# Mutating a nanobody against a carbohydrate-binding domain-containing protein

Our target came from a carbohydrate-binding domain-containing protein of Eubacteriales: MKVGRIYKIDDFPWGRPDGSPESHAEIEFLEEGIFTILRSNEGNPRCTVTMTNGPVYQDSCMEFFFCPCPEQSIAYYNFELNALGTLYVGFSPDGTRKMSSAVDPAELIGKISVHSHIDRENCFWNVSFLIPYDFIRRRMPDFKGKKQKYITGNFYKCGDYTENPHYAVWNHIDSNIITKPDFHVAKYFGKIEL

Our starting binder was a nanobody of 117 residues: QVQLVESGGGLVQAGGSLRLSCAASGITVSSFAMAWYRQDPGKQRALVARIYVSGWIYYDDSVKGRFTISRDNAKNTVHLQMNSLKPEDTAVYYCNALSLETARYYWGQGTQVTVSS

Co-folded model of the target and the binder:
């Protein structure tokens, strides 16, 4: 029995290079946290970053940005993972890239459960991770957990140093306004209902 | 085909202990998020505990400090050690597996735990 909702990461606001992979996200709100699966048919992912909060965007990378309390605040978290499951987590208290900074690794290591799988024979990789509601509440105490009506967010696929650099999004970003690739654009987050 | 078979339930007096076991086939317990749920008559199944591949564990507040979830990768089993049992712990307990790759749930048939006062 399948649970959760599927979000296709299939919009390329800044153009789609030939050979760009197809990717999607699945989300389930569990009793203990937000469970996210990110999957791409990128058969030969670039996998070089191994340090928590390292520059995973340089590798084959998928990302979940979300605003937990959109009726109260534009603050957001960003979770970014390469195909090894190396995790970067940032937080922007005011919804801007300028104020975004990495969360202390001590809050992540042993606290954020991550799973990764690369299947070279079937030409895909995926990562999944659980974001505990208590983790979210450390910076956003108004977050209601499983009782939250909705959050806003977006899902991304990138790979700045891959052989075929690409930038895909779930919820459209107007490239006439955001003229170069930029995922830190909370204005363009889509609604994710529980 | 995935099969989860629970055992270890039964009747126990308040303050006692039980150890539930879940034997898995068709999956490897070390590759799934494994859980125990409970179901009271006329109610939905409620999560009791879940253990993730990383070793991170969730417990419902009502069982923290009394119950321990664990897995034995060599025997492909998951356990729930239930200590200091109370009459309100009486329920059918189900083993559950969550695929971290597909988000699918797999369920066992359940085992009855009855705690008498």
């Amino acid at each position: 029995m399948k649970v959760g909702r599927i979000y296709k990461i299939d919009d390329f606001p800044w153009g789609r290079p030939d050979g760009s992979p197809e990717s999607h996200a699945e989300i389930e709100f569990l009793e203990e946290g937000i469970f996210t699966i990110l999957r791409s048919n990128e058969g030969n992912p670039r996998c070089t970053v191994t340090m928590t909060n390292g520059p995973v965007y340089q590798d084959s990378c998928m990302e979940f940005f979300f605003c937990p309390c959109p009726e109260q605040s534009i603050a957001y978290y960003n979770f970014e993972l390469n195909a090894l499951g190396t995790l970067y987590v940032g937080f922007s208290p005011d919804g801007t890239r300028k104020m975004s900074s990495a969360v202390d690794p001590a809050e992540l290591i042993g606290k954020i459960s991550v799973h990764s799988h690369i299947d070279r024979e079937n030409c895909f990789w995926n990562v999944s991770f659980l974001i505990p509601y208590d983790f979210i509440r450390r910076r956003m105490p108004d977050f209601k957990g499983k009782k939250q009506k909705y959050i806003t967010g977006n899902f991304y696929k990138c790979g700045d140093y891959t052989e075929n650099p690409h930038y895909a999004v779930w919820n459209h970003i107007d490239s006439n306004i955001i003229t170069k690739p930029d995922f830190h654009v909370a204005k363009y987050f889509g609604k994710i209902e529980l | 085909q995935v099969q989860l078979v629970e055992s270890g339930g039964g009747l126990v007096q308040a303050g006692g202990s039980l150890r539930l076991s879940c034997a898995a086939s068709g999956i490897t317990v070390s590759s799934f998020a494994m859980a125990w749920y409970r179901q009271d008559p006329g109610k939905q199944r409620a999560l009791v505990a879940r253990i993730y591949v990383s070793g991170w564990i969730y417990y419902d507040d009502s069982v923290k400090g009394r119950f321990t979830i664990s897995r034995d990768n060599a025997k492909n089993t998951v356990h729930l050690q239930m200590n200091s049992l109370k009459p309100e712990d009486t329920a059918v307990y189900y083993c559950n597996a969550l695929s971290l790759e597909t988000a699918r749930y797999y369920w066992g048939q359940g085992t009855q735990v009855t705690v008498s006062s």

I'll number residues sequentially along each chain, rather than by an antibody scheme. Every structure and binding effect here was computed, not measured, and could be mistaken.

The site combined strands and loops. The target's strands offered hydrophobic F35 and L130 along with H115 and H117, while its loops carried acidic E31 and E32, as well as K111 and S113.

The nanobody's CDR2 loop met target E32 with R50, Y52, W56 and Y58, and its S54 hydrogen-bonded to target S113. From CDR3, L100 and A103 lay against target F35, and E101 against target H117. Framework residue L47 rested on target E31. Each round began from the best design so far, which I'll call the current lead.

## Round 1: Y58D

The predicted affinity of the Y58D variant, set against the starting design, came out far behind. Binder Y58 had rested against target E31 and E32, and with aspartate there, the model could not place the nanobody reliably. My inference is that trading an aromatic ring for a negative charge beside those glutamates both removed packing and added repulsion.

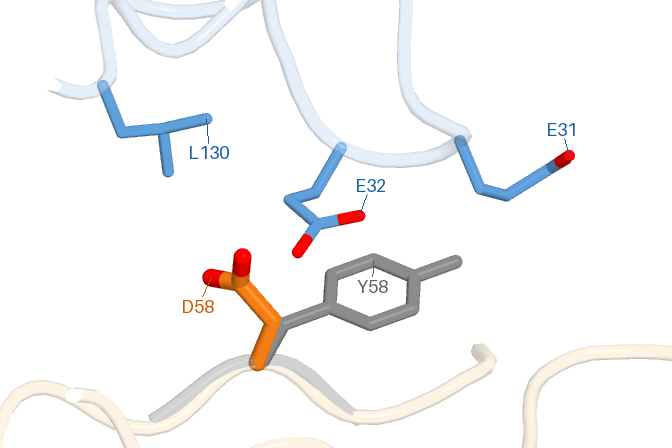
Y58D laid onto the earlier pose, with the old side chain gray, the new one orange, and target E31, E32 and L130 blue. Throughout, dashed lines are the polar contacts of just the one model drawn; only those that persist from model to model count as bonds in the text.

## Round 2: Y105F

By the model's reckoning, the Y105F variant was a stronger binder than the starting design. In CDR3, Y105 had only grazed target M1 and L30, whereas phenylalanine settled against target K2. Dropping the hydroxyl may have let the ring sit more comfortably by the target's N-terminus. This variant became the current lead.

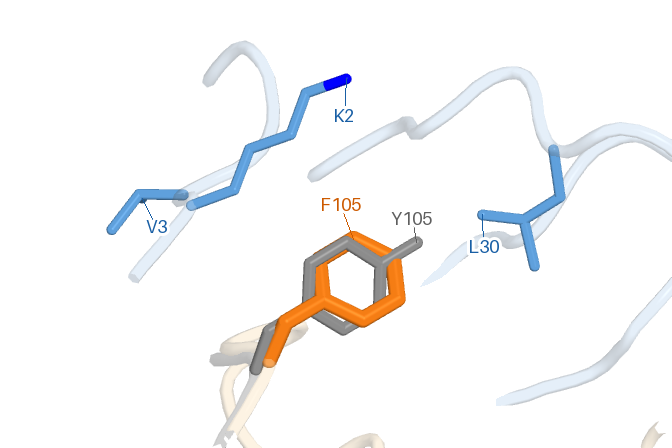
Y105F with target K2, V3 and L30.

## Round 3: E101I

Introducing E101I into the binder left its predicted affinity about unchanged. In the current lead, this CDR3 glutamate lay against target H117 and hydrogen-bonded to it. Isoleucine kept the packing and lost that bond, while its backbone bonded to target N126. Meanwhile, binder L98 replaced A103 against target F35. These exchanges apparently balanced out, and the lead stayed as it was.

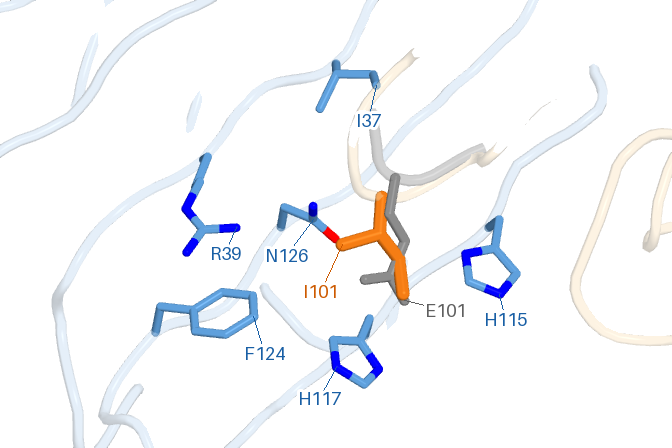
E101I among target H115, H117, F124 and N126.

## Round 4: T102D

Going by the prediction, I'd call T102D a loser for binding, and by a wide margin. Threonine at this CDR3 position had only brushed target E26 and I37, and aspartate did the same, so the contacts did not explain the loss. A new negative charge near target E26 was one possible cause.

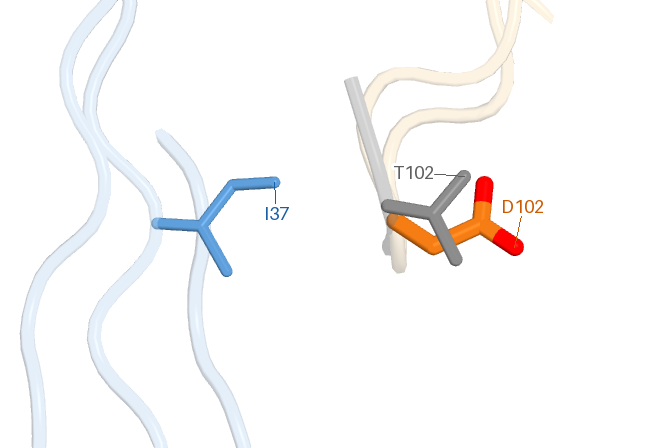
T102D beside target I37.

## Round 5: Y58H

Here's my read on Y58H: probably a large loss in affinity, as modelled. Binder Y58 had leaned on target E32 in the current lead, and the histidine variant found no convincing placement. Since both aspartate and histidine had fared badly, negative charge alone seemed an incomplete explanation. The position may have needed tyrosine's larger ring.

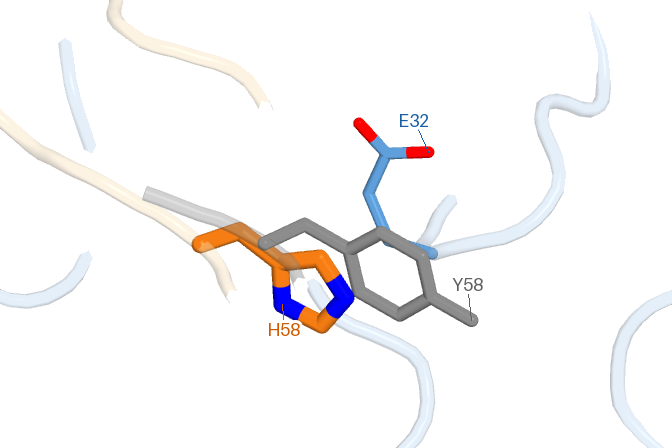
Y58H beside target E32.

## Round 6: R104W

R104W seemed to diminish predicted affinity sharply. In CDR3, R104 had made only glancing contact with target M1 and K2, yet tryptophan left the whole binding arrangement uncertain. Such light contacts could not account for that. The bulky ring or the lost positive charge might have been responsible.

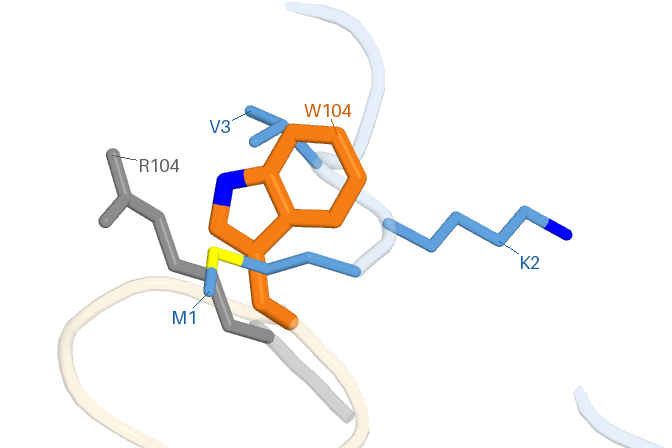
R104W laid onto the earlier pose, with target M1, K2 and V3.

## Round 7: W56I+E101I

The computed affinity of the W56I+E101I variant, set against the current lead, came out ahead. In CDR2, W56 had spread across target E32, K111, L130 and P132. The smaller, branched isoleucine lay instead along the target loop of G110, K111, I112 and S113. Binder I101 again rested on target H117 and made its backbone bond to target N126, and binder L98 again reached target F35.

Because E101I alone had been neutral, I suspect the gain came from the fit of I56 against that loop, either by itself or together with I101. Both mutations joined Y105F in the current lead.

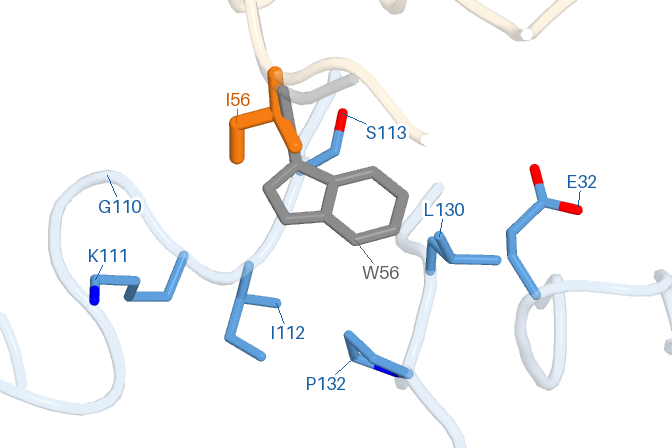
W56I with target E32, G110 through S113, L130 and P132.

## Round 8: F105H

By the model's reckoning, the F105H variant was a far stronger binder than the current lead. In that lead's structure, binder F105 only skimmed target L30. Histidine nestled against target M1 and E28 and hydrogen-bonded to E28, and elsewhere binder Y58 gained contact with target L130.

Histidine's ring can donate a hydrogen bond to a carboxylate, which phenylalanine's cannot. The original tyrosine also had a donor, but farther out, so the placement of the polar group probably mattered. The current lead now carried I56, I101 and H105.

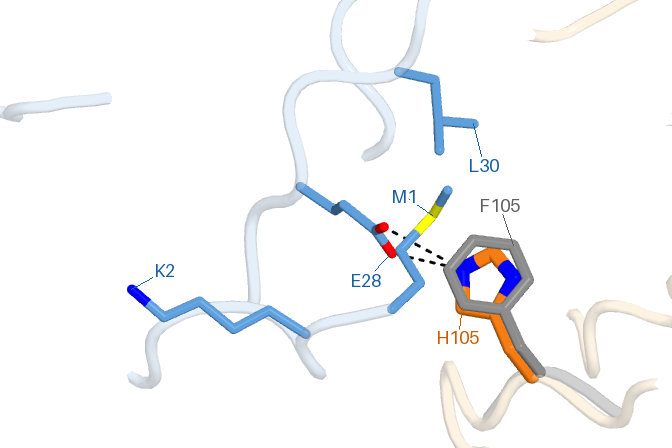
F105H with target M1, K2, E28 and L30.

## Round 9: Y52Q+S54D

Introducing Y52Q+S54D into the binder greatly decreased its predicted affinity. In CDR2, Y52 had hydrogen-bonded to target E32 while lying against target S113 and L130, and S54 had bonded to target S113. With both replaced, no dependable complex emerged. This round alone could not divide the blame between the missing ring and the added charge.

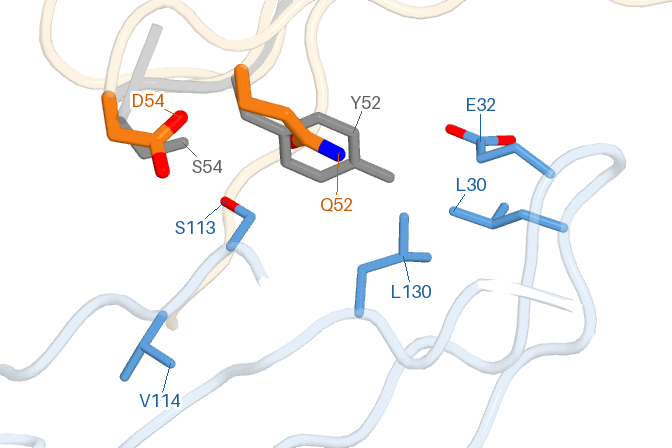
Y52Q+S54D laid onto the earlier pose, with target E32, S113, V114 and L130.

## Round 10: S54D

I'd call S54D on its own neutral for predicted binding. Aspartate preserved serine's packing and hydrogen bond with target S113 and added a bond to the backbone of target V114, while binder H105 lost contact with target M1. The mutation was not carried forward, but its tolerance pointed to Y52Q as the likely source of the previous loss.

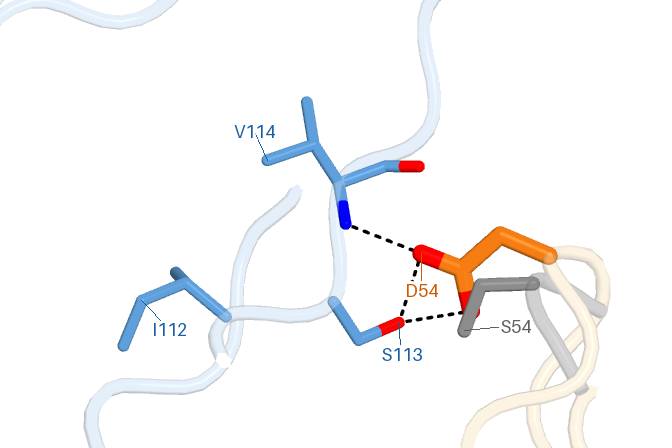
S54D with target I112, S113 and V114.

## Round 11: R50Q

My read on R50Q, from the prediction: probably a large loss in affinity. Binder R50, in CDR2, had formed a salt bridge with target E32, and the glutamine variant could not be positioned with any certainty. Glutamine can form hydrogen bonds but has no charge, which suggested that polarity alone was insufficient here.

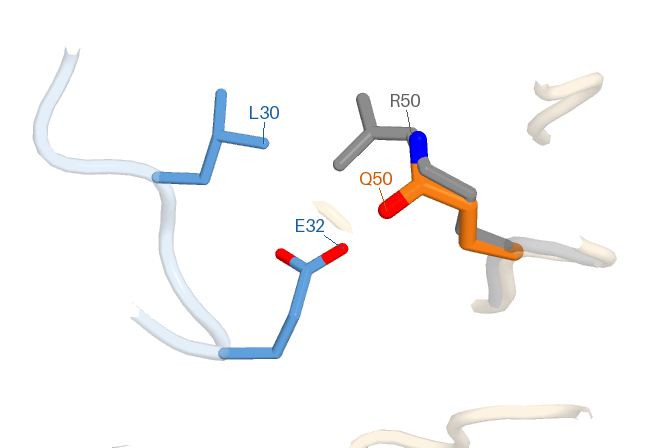
R50Q laid onto the earlier pose, with target L30 and E32.

## Round 12: S54N+I101L

S54N+I101L seemed to diminish modelled affinity a great deal. Binder N54 still touched target S113 but lacked serine's hydrogen bond to it. Binder L101 kept isoleucine's contacts with target H117 and N126, while binder Y58 came away from target L130.

Serine and aspartate had both bonded to target S113 and performed alike, so the missing bond was a plausible cause. Neither mutation was tested alone, however, and I can't clear the leucine.

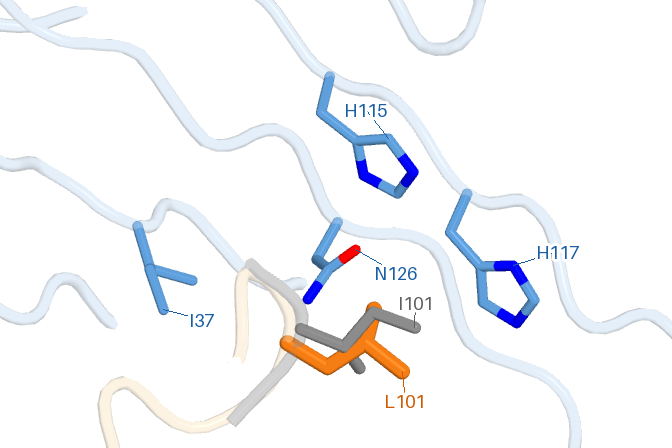
I101L with target I37, H115, H117 and N126.

## Round 13: R50L

The predicted affinity of the R50L variant, set against the current lead, came out far behind. Leucine could not replace the salt bridge to target E32, and the model found no trustworthy way to seat the binder. A polar and a hydrophobic substitute had now both fallen short, strengthening the case for arginine's charge and reach.

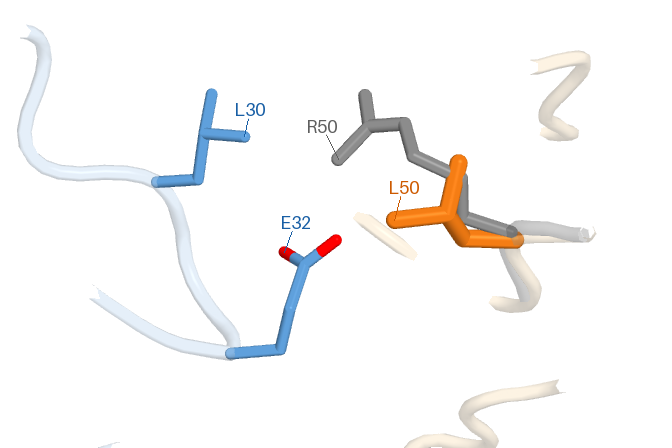
R50L laid onto the earlier pose, near target L30 and E32.

## Round 14: I56K

By the model's reckoning, the I56K variant was a much weaker binder than the current lead. Binder I56 had lined the target loop from G110 to S113, and with lysine the binding geometry was unresolved. Tryptophan and isoleucine had both supplied hydrophobic surface. Lysine probably put a charge where it was costly to bury, close to the target's own K111.

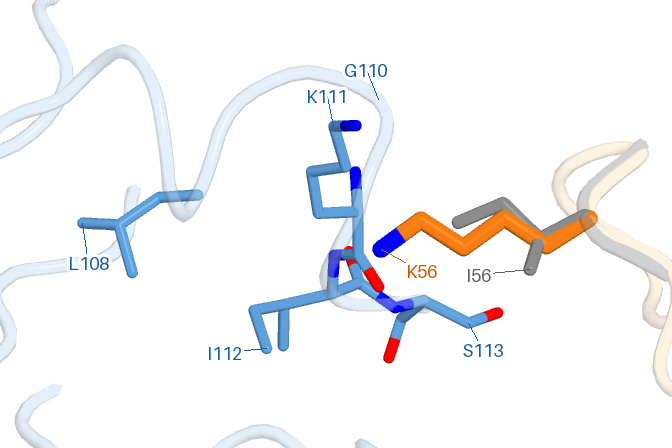
I56K laid onto the earlier pose, with target L108 and G110 through S113.

## Round 15: I101M

Introducing I101M into the binder left its computed affinity essentially unchanged. Methionine lay against target H117, F124 and N126, but the backbone hydrogen bond to N126 was gone. Broader packing may have compensated for the lost bond at this fairly accommodating position. The current lead kept isoleucine.

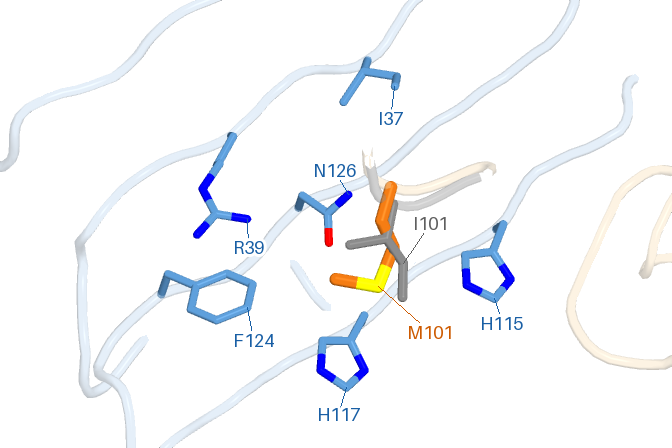
I101M among target H115, H117, F124 and N126.

## Round 16: Y52F

On the prediction, I'd call Y52F a heavy loser for binding. Without its hydroxyl, the binder's ring lost the hydrogen bond to target E32 and sat against target L30 and F35 instead of S113 and L130. Binder S54 also lost its packing with target S113, as did binder H105 with target M1. I infer that the hydroxyl had helped hold the wider interface in register.

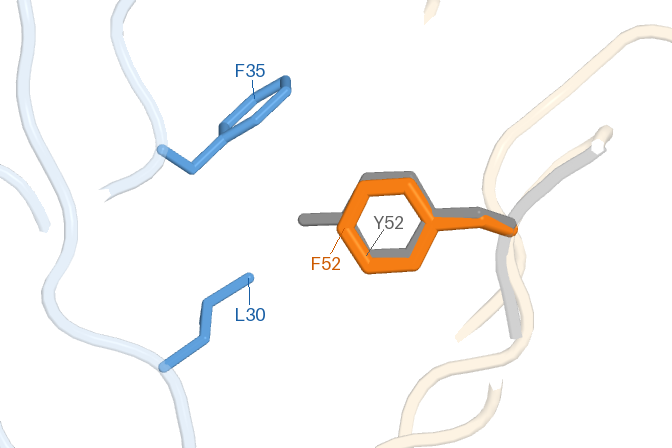
Y52F with target L30 and F35, the old binder laid onto the new pose.

## Round 17: Y58D+I101L

Here's my read on Y58D+I101L: probably a steep drop in affinity, as computed. Binder Y58 by now lay across target E32, L130 and P132, and binder I101 engaged target H117 and N126. The double mutant gave no reliable structure to compare. Y58D had been damaging alone in the starting design, making it the likelier cause, though leucine may have contributed.

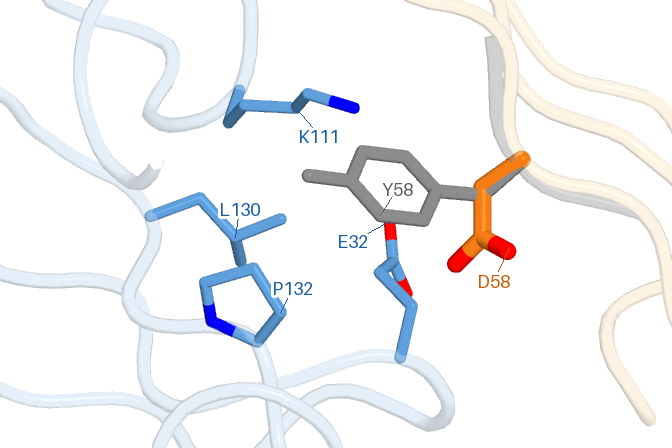
Y58D laid onto the earlier pose, with target E32, K111, L130 and P132.

## Round 18: Y52K

Y52K seemed to diminish predicted affinity severely. You might expect lysine to pair with target E32, but the model settled on no clear binding mode. Tyrosine had combined a hydrogen bond to that glutamate with a rigid ring against target S113 and L130. Glutamine, phenylalanine and lysine each offered only part of that chemistry, and the position apparently needed all of it.

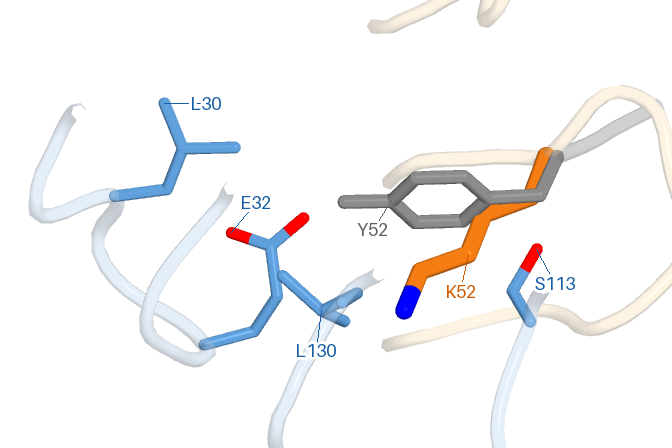
Y52K laid onto the earlier pose, with target L30, E32, S113 and L130.

## The final design: W56I+E101I+Y105H

The best design overall was the one from round 8: QVQLVESGGGLVQAGGSLRLSCAASGITVSSFAMAWYRQDPGKQRALVARIYVSGIIYYDDSVKGRFTISRDNAKNTVHLQMNSLKPEDTAVYYCNALSLITARHYWGQGTQVTVSS

It carried W56I+E101I+Y105H, with position 105 reached by way of phenylalanine. It was predicted to bind far better than the starting nanobody, and its interface was modelled with confidence.

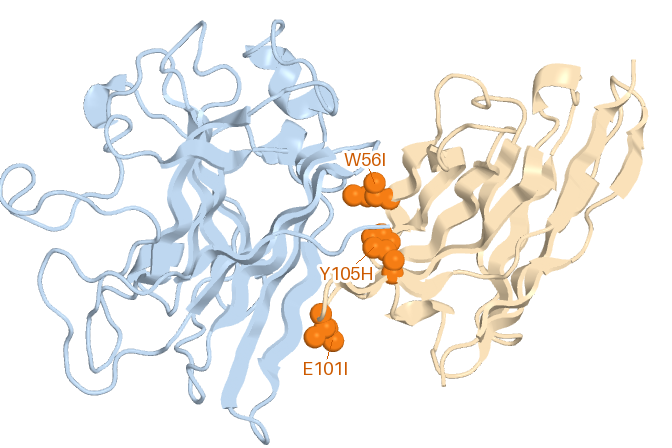
The final complex, with the target pale blue, the binder pale orange, and side chains that differ from the start as orange spheres.

So what did this target want from a binder? In CDR2, the predictions favored a specific arrangement around target E32: arginine at 50 for the salt bridge, tyrosine at 52 for both ring and hydroxyl, and tyrosine at 58 for broad packing. Along the target loop from G110 to S113, they favored a compact hydrophobic isoleucine at binder position 56, and serine or aspartate at 54 to hydrogen-bond with target S113.

In CDR3, the favored design covered target F35 with L98 and L100 and made backbone hydrogen bonds to target N126 and S128. Binder position 101 accepted glutamate, isoleucine or methionine. The largest predicted gain in any round came from histidine at 105, hydrogen-bonded to target E28.

The predictions argued against removing the binder's charge at 50, replacing the tyrosines at 52 and 58, putting lysine at 56, or combining asparagine at 54 with leucine at 101. They also disfavored aspartate at 102 and tryptophan at 104, even though those positions lay at the very edge of the interface.